The target is large ribosomal subunit protein eL31 from Aeropyrum pernix.

Target sequence: MPSEGTWVYVVNLRRVYWGRRTRRAIRAVRMVREFVRRHTKADEVVIDNELNNYIWSRSREKPPARVKIIVSIREEEPEEGGERIRKAVVRLAGRKLRPGRYKG

Starting antibody Fv, numbered sequentially along each chain: VH: QVQLQQSGPRLVRPSQTLSLTCAISGDSVSSDSAAWSWIRQSPSRGLEWLGRTYYRSDWYNDYAVSVKSRITVNPDTSRNQFTLQLNSVTPEDTALYYCARHDYDSFGYYFDYWGQGTLVTVSS VL: QSALTQPASVSGSPGQSITISCTGTSSDVGGWDYVSWYQQHPDKAPKVLLYEVSNRPSGVSSRFSGSKSGNTASLTISGLQAEDQADYHCSSYTYDSTWVFGGGTKLTVL

Predicted complex (target, then binder):
Amino acid sequence: MPSEGTWVYVVNLRRVYWGRRTRRAIRAVRMVREFVRRHTKADEVVIDNELNNYIWSRSREKPPARVKIIVSIREEEPEEGGERIRKAVVRLAGRKLRPGRYKG
Amino acid sequence: QVQLQQSGPRLVRPSQTLSLTCAISGDSVSSDSAAWSWIRQSPSRGLEWLGRTYYRSDWYNDYAVSVKSRITVNPDTSRNQFTLQLNSVTPEDTALYYCARHDYDSFGYYFDYWGQGTLVTVSS
Amino acid sequence: QSALTQPASVSGSPGQSITISCTGTSSDVGGWDYVSWYQQHPDKAPKVLLYEVSNRPSGVSSRFSGSKSGNTASLTISGLQAEDQADYHCSSYTYDSTWVFGGGTKLTVL
């Protein structure tokens, strides 16, 4: 992802079930964050509360196997100068949205 | 055709609890594609979002920092409504209170239906 | 004090174009594309004009348009009509999973 914009992804979370049961939801949130960093090159990833709540909704041991997310990418300039940062903000996607790039 | 009908007292004394109700028709308070908010309006602060309740496999809330210590928003699935409870009110809580819905199925994420408004005065 | 800054009032003549600004921060207007505009006539609830910065719901005139640059969003009304005289509010979703609104702008059609 070279620029600012908005994207819809489906993230496969099934791998969290290979590890300890009590940490599956924590690992699922980490997988979403890492997926977003890898695909967007974001320096900072902000996870919306609704998405976090959805991942935890059944229990910490039973996160969903797949999650559809909306990722918005912005570049920000620090107040005191320095390098611009690339920030990704992530929320739960509605069921009607198709994966892909949306103009922004 | 979603409609939101508000009810509740219009006068509340300082230090008491403000309670309002929003009845829903044309949708379900437990819809997993909607969320239910309270928003108030005053001449000095304009519109101010207070909080919401929503169902995503369980019930959750988000609240504005300014009122987080005093606010509760609860669903009532048997009556298909949701309520606002604001504790320890002061005259600065005097405002026109709205309930509103926003839809999670749209990309836009905006308040598409509003109640009629309830003017609540906090006074001795 | 509102979280987003709007001019308190604007005015224009019929047929003219006017623009209302809405300035926030990098954690709201600049952080998300969930900026919406609402029109409010006296004694009525707000009604959405634009969502996601520039999209119009069904039934909203193409005279209403929106844009965003950095931390500032703009609503433009072209072909100003008497019925456009109302209050206009912007809103934005925030990084804290909350909503914030502007203080509102009173539009007078001269």
């Amino acid at each position: 992802m070279p620029s600012e914009g908005t994207w819809v992804y489906v993230v496969n979370l099934r791998r969290v079930y290979w590890g300890r049961r009590t940490r599956r939801a924590i690992r699922a949130v980490r997988m979403v964050r890492e997926f977003v960093r890898r695909h967007t090159k974001a320096d900072e990833v902000v996870i919306d509360n609704e998405l976090n709540n959805y991942i935890w909704s059944r229990s910490r041991e039973k996160p969903p196997a797949r999650v559809k997310i909306i990722v918005s990418i912005r570049e920000e300039e620090p107040e005191e100068g320095g390098e611009r940062i690339r920030k990704a903000v992530v929320r739960l996607a509605g069921r009607k949205l198709r994966p892909g790039r949306y103009k922004g | 055709q979603v409609q939101l009908q508000q009810s509740g007292p219009r006068l509340v004394r300082p230090s008491q609890t403000l309670s309002l109700t929003c009845a829903i028709s044309g949708d379900s308070v437990s819809s997993d594609s909607a969320a239910w908010s309270w928003i108030r309006q005053s001449p000095s602060r304009g519109l101010e979002w207070l909080g919401r309740t929503y169902y995503r496999s369980d019930w959750y809330n988000d609240y504005a920092v300014s009122v987080k210590s005093r606010i509760t928003v609860n669903p009532d699935t048997s009556r298909n409504q949701f309520t606002l409870q604001l504790n320890s009110v002061t005259p600065e809580d005097t405002a026109l209170y709205y309930c509103a819905r926003h839809d999670y199925d749209s990309f836009g994420y905006y308040f598409d239906y509003w109640g009629q408004g309830t003017l609540v005065t906090v006074s001795s | 004090q509102s979280a987003l800054t709007q001019p308190a009032s604007v005015s224009g003549s019929p047929g003219q174009s006017i623009t209302i600004s809405c300035t926030g921060t990098s954690s709201d207007v600049g952080g998300w594309d969930y900026v919406s505009w609402y029109q409010q006539h006296p004694d009525k609830a707000p009604k959405v004009l634009l969502y996601e910065v520039s999209n119009r719901p069904s039934g909203v005139s193409s005279r209403f348009s929106g844009s965003k640059s950095g931390n500032t969003a703009s609503l433009t009304i072209s072909g100003l009509q008497a019925e456009d005289q109302a209050d206009y509010h912007c809103s934005s979703y925030t990084y804290d999973s909350t909503w914030v609104f502007g203080g509102g702008t009173k539009l007078t059609v001269l």

All structures and binding outcomes here are computed predictions, with no experiment behind them.

Does a design with serine in place of L:Gly31 and asparagine in place of L:Asp33 outperform the starting antibody? (H: and L: mark the heavy and light chains; unprefixed residues are the target's.) L:Gly31 only grazes Arg74 and Val89, while L:Asp33 forms a salt bridge with Arg74.

Predicted performance is on par, so the start remains the parent, meaning the best design so far. L:Ser31 packs and hydrogen-bonds with Arg74, perhaps offsetting the lost salt bridge, and L:Asn33 rests against Gly104.

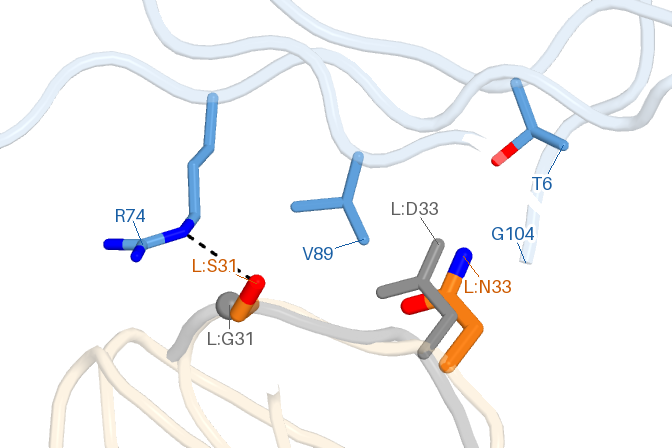
Serine in place of L:Gly31 and asparagine in place of L:Asp33 near Arg74, Val89 and Gly104, with old side chains gray, new ones orange and target residues blue. These views use one predicted model apiece and draw its polar contacts as dashes; some don't hold up in repeat predictions, and the text doesn't count them.

With leucine in place of L:Tyr95, does the antibody hold on as well as before? This CDR-L3 tyrosine lies against Val46, Lys87 and Val89 and hydrogen-bonds to Glu76.

It is predicted to hold just as well, and the parent stays. Leucine makes only faint contact and cannot form the hydrogen bond, but gains elsewhere, including H:Tyr60 against Ser57, may compensate.

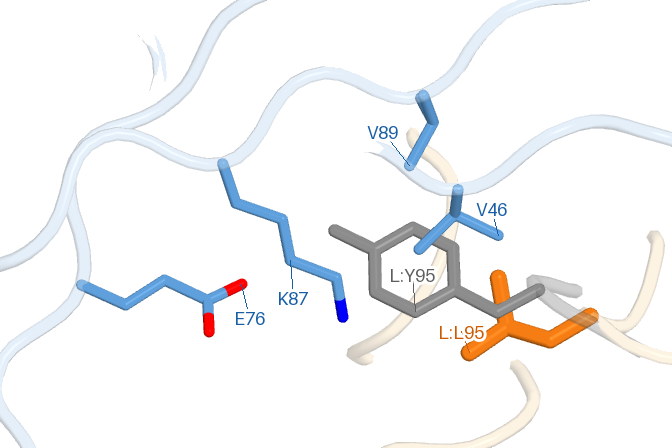
Leucine in place of L:Tyr95, with Val46, Glu76, Lys87 and Val89.

What happens to affinity with aspartate in place of L:Ser27 and threonine in place of L:Ser36? Neither CDR-L1 serine has a lasting contact with the target.

Predicted affinity rises slightly, and this design becomes the parent. The new residues make no steady contact either, so the contacts do not explain the gain.

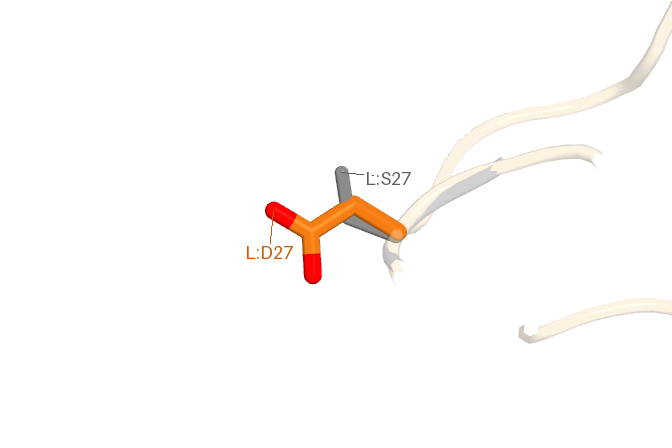
Aspartate in place of L:Ser27, with the old binder laid onto the new pose and no target residue close enough to draw.

What should we expect from valine in place of H:Asp105, tyrosine in place of H:Phe107, tryptophan in place of H:Tyr109 and tryptophan in place of L:Glu52? In CDR-H3, H:Asp105 hydrogen-bonds to the backbone of Arg95 and Lys96, H:Phe107 covers Thr6, Val8, Ile70, Leu97 and Tyr102, and H:Tyr109 hydrogen-bonds to Glu50 and leans on Arg91. In CDR-L2, L:Glu52 pairs with the charge of Lys103.

Binding is predicted to be impaired, so the changes are dropped. L:Trp52 spreads over Thr6, Ile70, Tyr102 and Lys103, but H:Val105 loses the backbone bonds, H:Tyr107 covers less of its patch, and H:Trp109 lets go of Glu50. Together, the CDR-H3 losses may outweigh the new packing.

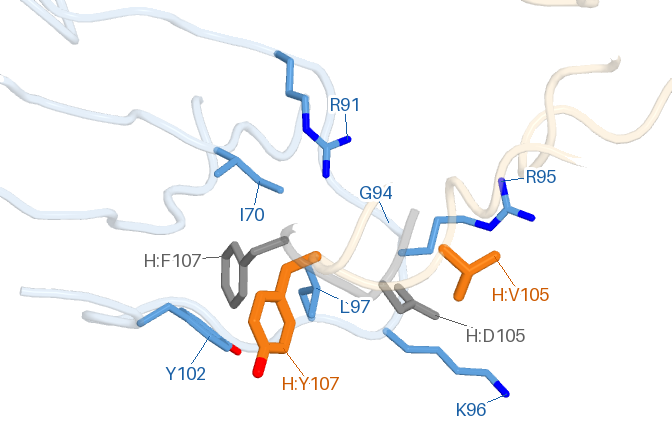
Tyrosine in place of H:Phe107 and valine in place of H:Asp105, with Ile70, Arg91, Arg95, Lys96, Leu97 and Tyr102.

Is the interaction likely to be reinforced by asparagine in place of H:Asp105, proline in place of H:Ser106 and serine in place of L:Asp27? H:Asp105 holds the loop from Gly94 to Lys96, the backbone of H:Ser106 hydrogen-bonds to Arg91, and L:Asp27 has no steady partner.

The prediction leaves it much as it is, and the parent stands. The backbone of H:Asn105 takes over the Arg91 bond, and H:Pro106 settles against Ile70, Leu97 and Tyr102. That nonpolar packing may balance the lost loop contacts.

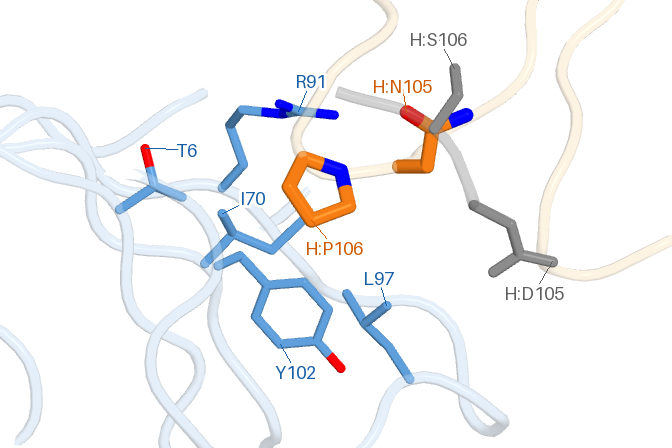
Proline in place of H:Ser106 and asparagine in place of H:Asp105 near Ile70, Arg91, Leu97 and Tyr102, with the old binder laid onto the new pose.

Would it help or hurt to put lysine in place of H:Arg52, tyrosine in place of H:Arg56, isoleucine in place of H:Ser57 and histidine in place of H:Phe107? In CDR-H2, H:Arg52 forms a salt bridge with Glu50, H:Arg56 lies on Tyr54 and Leu92, and H:Ser57 brushes Tyr54. H:Phe107 fills the patch around Ile70.

Neither, according to the prediction, so nothing carries forward. H:Lys52 keeps the salt bridge, H:Tyr56 adds contacts with Arg95 and the Ala93 backbone, and H:Ile57 packs against Tyr54. The more polar H:His107 retains only Tyr102, so gains and losses plausibly cancel.

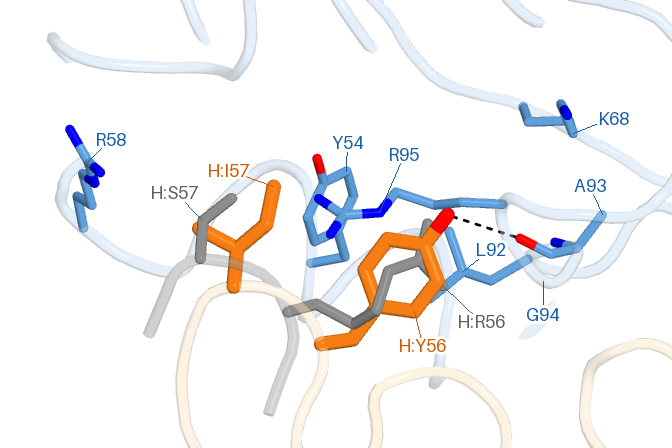
Tyrosine in place of H:Arg56 and isoleucine in place of H:Ser57, with Tyr54, Leu92, Ala93 and Arg95.

Does the antibody outperform its parent with serine in place of L:Asp27, leucine in place of L:Thr36, tyrosine in place of L:Glu52 and serine in place of L:Asp96? The first two positions have no steady contact, L:Glu52 forms its salt bridge with Lys103, and L:Asp96 skims Asn49.

It does in the prediction, and it becomes the parent. L:Tyr52 packs against Thr6 and Lys103, hydrogen-bonds to Thr6 and Ser72, and bonds to Lys103 through its own backbone. A ring tipped with a hydroxyl seems suited to this partly polar surface. The other new residues add no contacts, though the four changes cannot be separated.

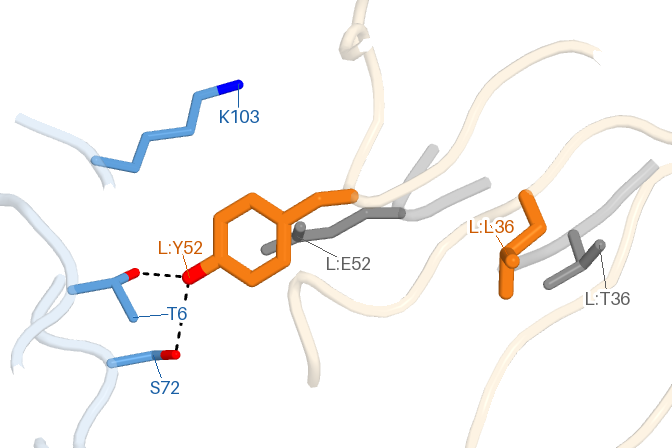
Tyrosine in place of L:Glu52 and leucine in place of L:Thr36, with Thr6, Ser72 and Lys103.

Is the hold as good with lysine in place of H:Asp58, lysine in place of H:Arg101 and tryptophan in place of H:Phe107? H:Asp58 just reaches Ser57, and H:Arg101 has no lasting target contact. H:Phe107 now sits on Thr6 and Tyr102, with its backbone bonded to Arg91.

The modelled hold is weaker, so the parent stays. H:Lys58 engages Ser57, while H:Trp107 lies on Leu97, Tyr102 and Lys103. The larger ring may unsettle CDR-H3, since H:Tyr104 loses its backbone bond with Gly94 and H:Tyr109 its bond to Glu50, but either lysine could contribute.

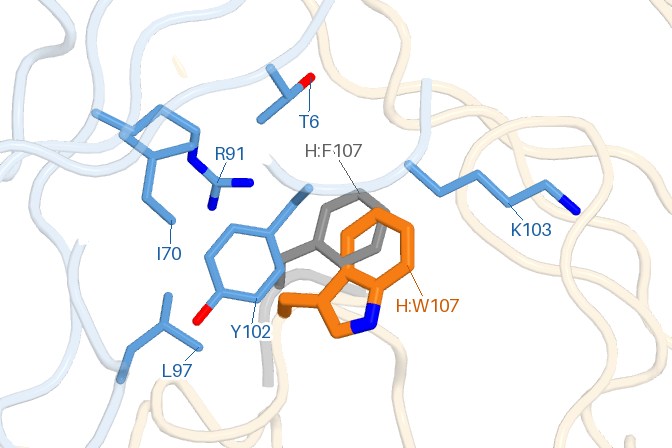
Tryptophan in place of H:Phe107, with Thr6, Arg91, Leu97, Tyr102 and Lys103.

How does affinity respond to tryptophan in place of H:Tyr109, tyrosine in place of L:Trp32 and threonine in place of L:Leu36? H:Tyr109 touches Glu50 and Arg91, L:Trp32 in CDR-L1 rests on Asp48 and Val89, and L:Leu36 has no steady partner.

There is no discernible effect on predicted affinity, and the parent is kept. H:Trp109 still meets Arg91, and L:Tyr32 keeps Val89 while its backbone bonds to Arg74. Alternative rings appear to preserve enough of the packing.

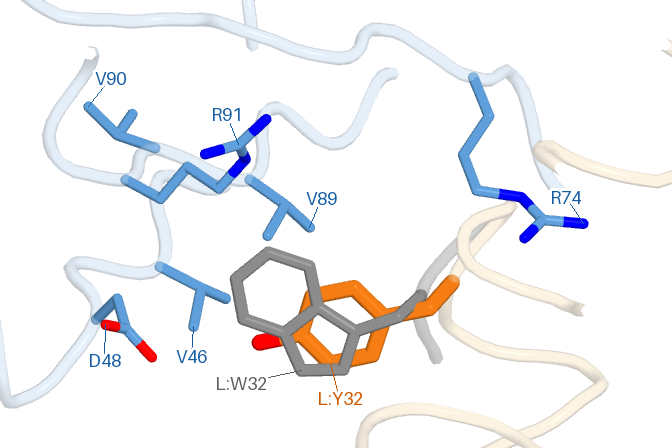
Tyrosine in place of L:Trp32, with Asp48, Arg74, Val89 and Arg91.

What is the expected result of glutamine in place of H:Tyr109 alone? The tyrosine supplies a hydrogen bond to Glu50 and a ring against Arg91.

Expected binding is comparable, which leaves the parent in place. H:Gln109 hydrogen-bonds to Arg91 and touches Ile70, suggesting that neither the ring nor its bond to Glu50 is essential.

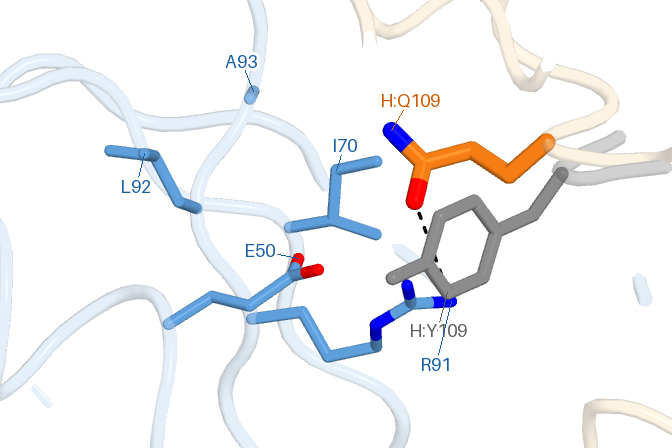
Glutamine in place of H:Tyr109, with Glu50, Ile70 and Arg91.

Would tyrosine in place of L:Trp32, tryptophan in place of L:Tyr34 and threonine in place of L:Leu36 reinforce the interaction? L:Trp32 meets Asp48 and Val89, L:Tyr34 both packs and hydrogen-bonds with Arg91, and L:Leu36 makes no steady contact.

The prediction is that they probably undermine it, and they are set aside. L:Tyr32 keeps Val89. L:Trp34 lies against Ser72 and Arg91 without the hydrogen bond, and L:Tyr52 loses its bond to Ser72. The other two changes are tolerated alongside H:Trp109, so suspicion falls on the bulkier L:Trp34, though it is not tested alone.

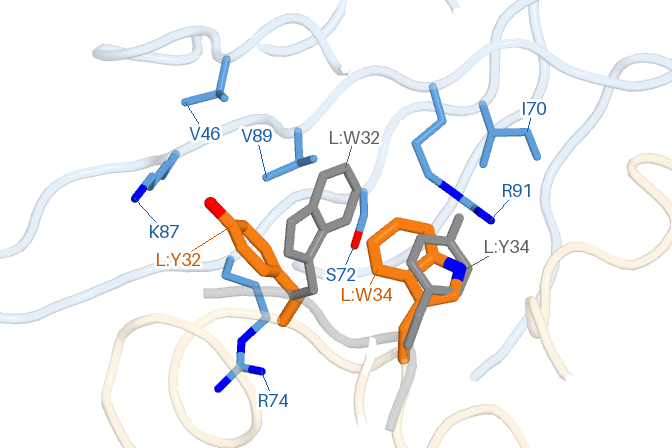
Tyrosine in place of L:Trp32 and tryptophan in place of L:Tyr34, with Ser72, Val89 and Arg91.

Do glutamate in place of H:Ser57 and tryptophan in place of H:Tyr109 help or hurt? The serine only brushes Tyr54, Ser57 and Arg58, while the tyrosine contacts Glu50 and Arg91.

They are predicted to help, and both pass into the new parent. H:Glu57 packs against Tyr54 and forms a salt bridge with Arg58, H:Trp109 stays on Arg91, and H:Arg56 replaces H:Arg52 as the charged partner of Glu50. Glutamate's reach and charge offer a plausible explanation, but the gain belongs to the pair.

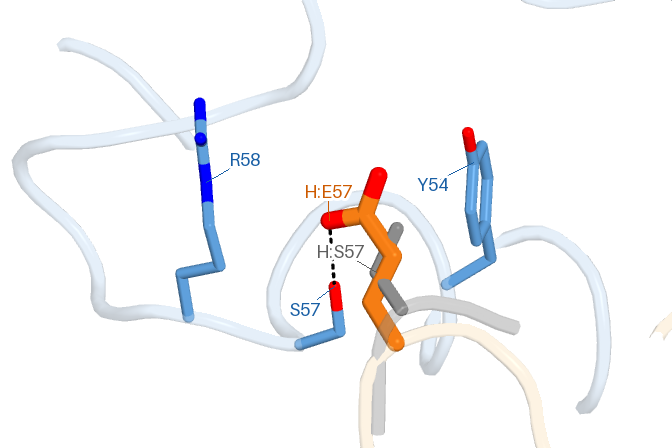
Glutamate in place of H:Ser57, with Tyr54, Ser57 and Arg58.

Does a design with lysine in place of H:Asp58, threonine in place of L:Leu36 and lysine in place of L:Arg56 outperform this parent? H:Asp58 grazes Ser57, and the other two have no lasting target contact.

Computed performance is on par, so the parent remains. The replacements are just as peripheral as the originals, which probably explains the lack of effect.

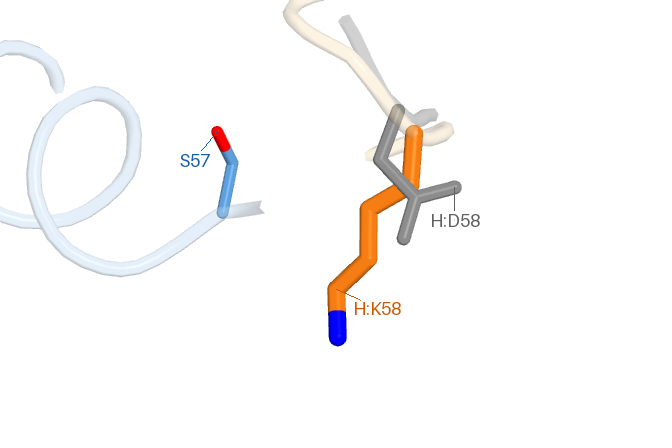
Lysine in place of H:Asp58, beside Ser57.

Does the antibody hold on as well with glutamate in place of H:Tyr54, alanine in place of H:Phe107 and phenylalanine in place of L:Trp32? H:Tyr54 rests on Glu50, H:Phe107 on Thr6, Ile70 and Tyr102, and L:Trp32 on Asp48, Val89 and Arg91.

The predicted hold is far weaker, and the changes are discarded. The complex cannot be placed reliably, so there are no new contacts to read. Repulsion from Glu50 and lost aromatic surface are reasonable guesses.

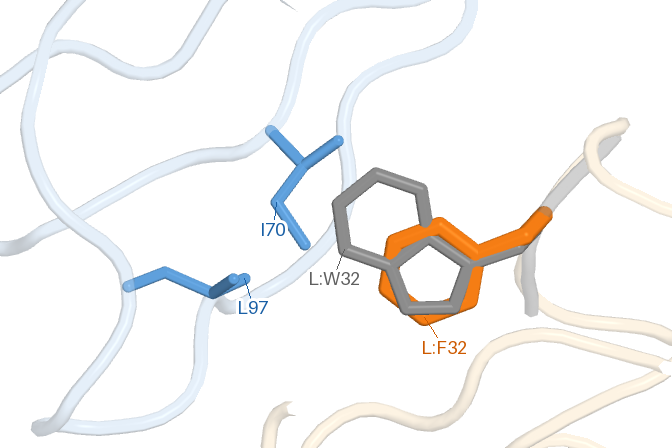
Phenylalanine in place of L:Trp32, with Ile70 and Leu97 drawn and the old binder laid onto the new pose.

The best design overall is the one that introduces H:Glu57 and H:Trp109, having inherited L:Leu36, L:Tyr52 and L:Ser96. It is predicted to bind far better than the start, with moderate confidence in the modelled interface.

Its sequence: VH: QVQLQQSGPRLVRPSQTLSLTCAISGDSVSSDSAAWSWIRQSPSRGLEWLGRTYYREDWYNDYAVSVKSRITVNPDTSRNQFTLQLNSVTPEDTALYYCARHDYDSFGWYFDYWGQGTLVTVSS VL: QSALTQPASVSGSPGQSITISCTGTSSDVGGWDYVLWYQQHPDKAPKVLLYYVSNRPSGVSSRFSGSKSGNTASLTISGLQAEDQADYHCSSYTYSSTWVFGGGTKLTVL

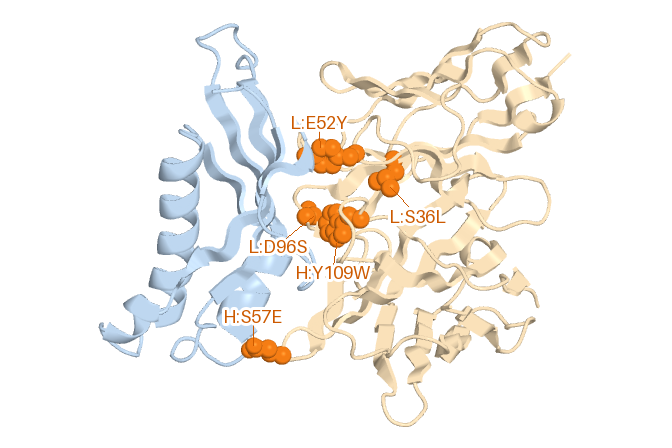
The whole final complex, with the target pale blue, the binder pale orange and side chains that differ from the start as orange spheres.

The predictions favor a binder that combines aromatic packing with well-placed acids. Rings carry much of the interface: H:Phe107 on Thr6, Ile70 and Tyr102, H:Tyr54 and H:Tyr104 on Glu50, and L:Trp32, L:Tyr34 and H:Trp109 around Arg91. H:Asp32 and L:Asp33 meet Arg95 and Arg74, H:Asp105 holds the backbone of Arg95 and Lys96, and a basic CDR-H2 residue pairs with Glu50. The clearest predicted gains come in designs that add a tyrosine at L:52, facing Thr6, Ser72 and Lys103, or a glutamate at H:57, facing Arg58.

There is room to vary H:109, which accepts glutamine, and L:95, which accepts leucine. The warnings are less certain because they come from combined changes, but the predictions lean against alanine, tyrosine or tryptophan at H:107, valine at H:105, an acid at H:54 and probably tryptophan at L:34.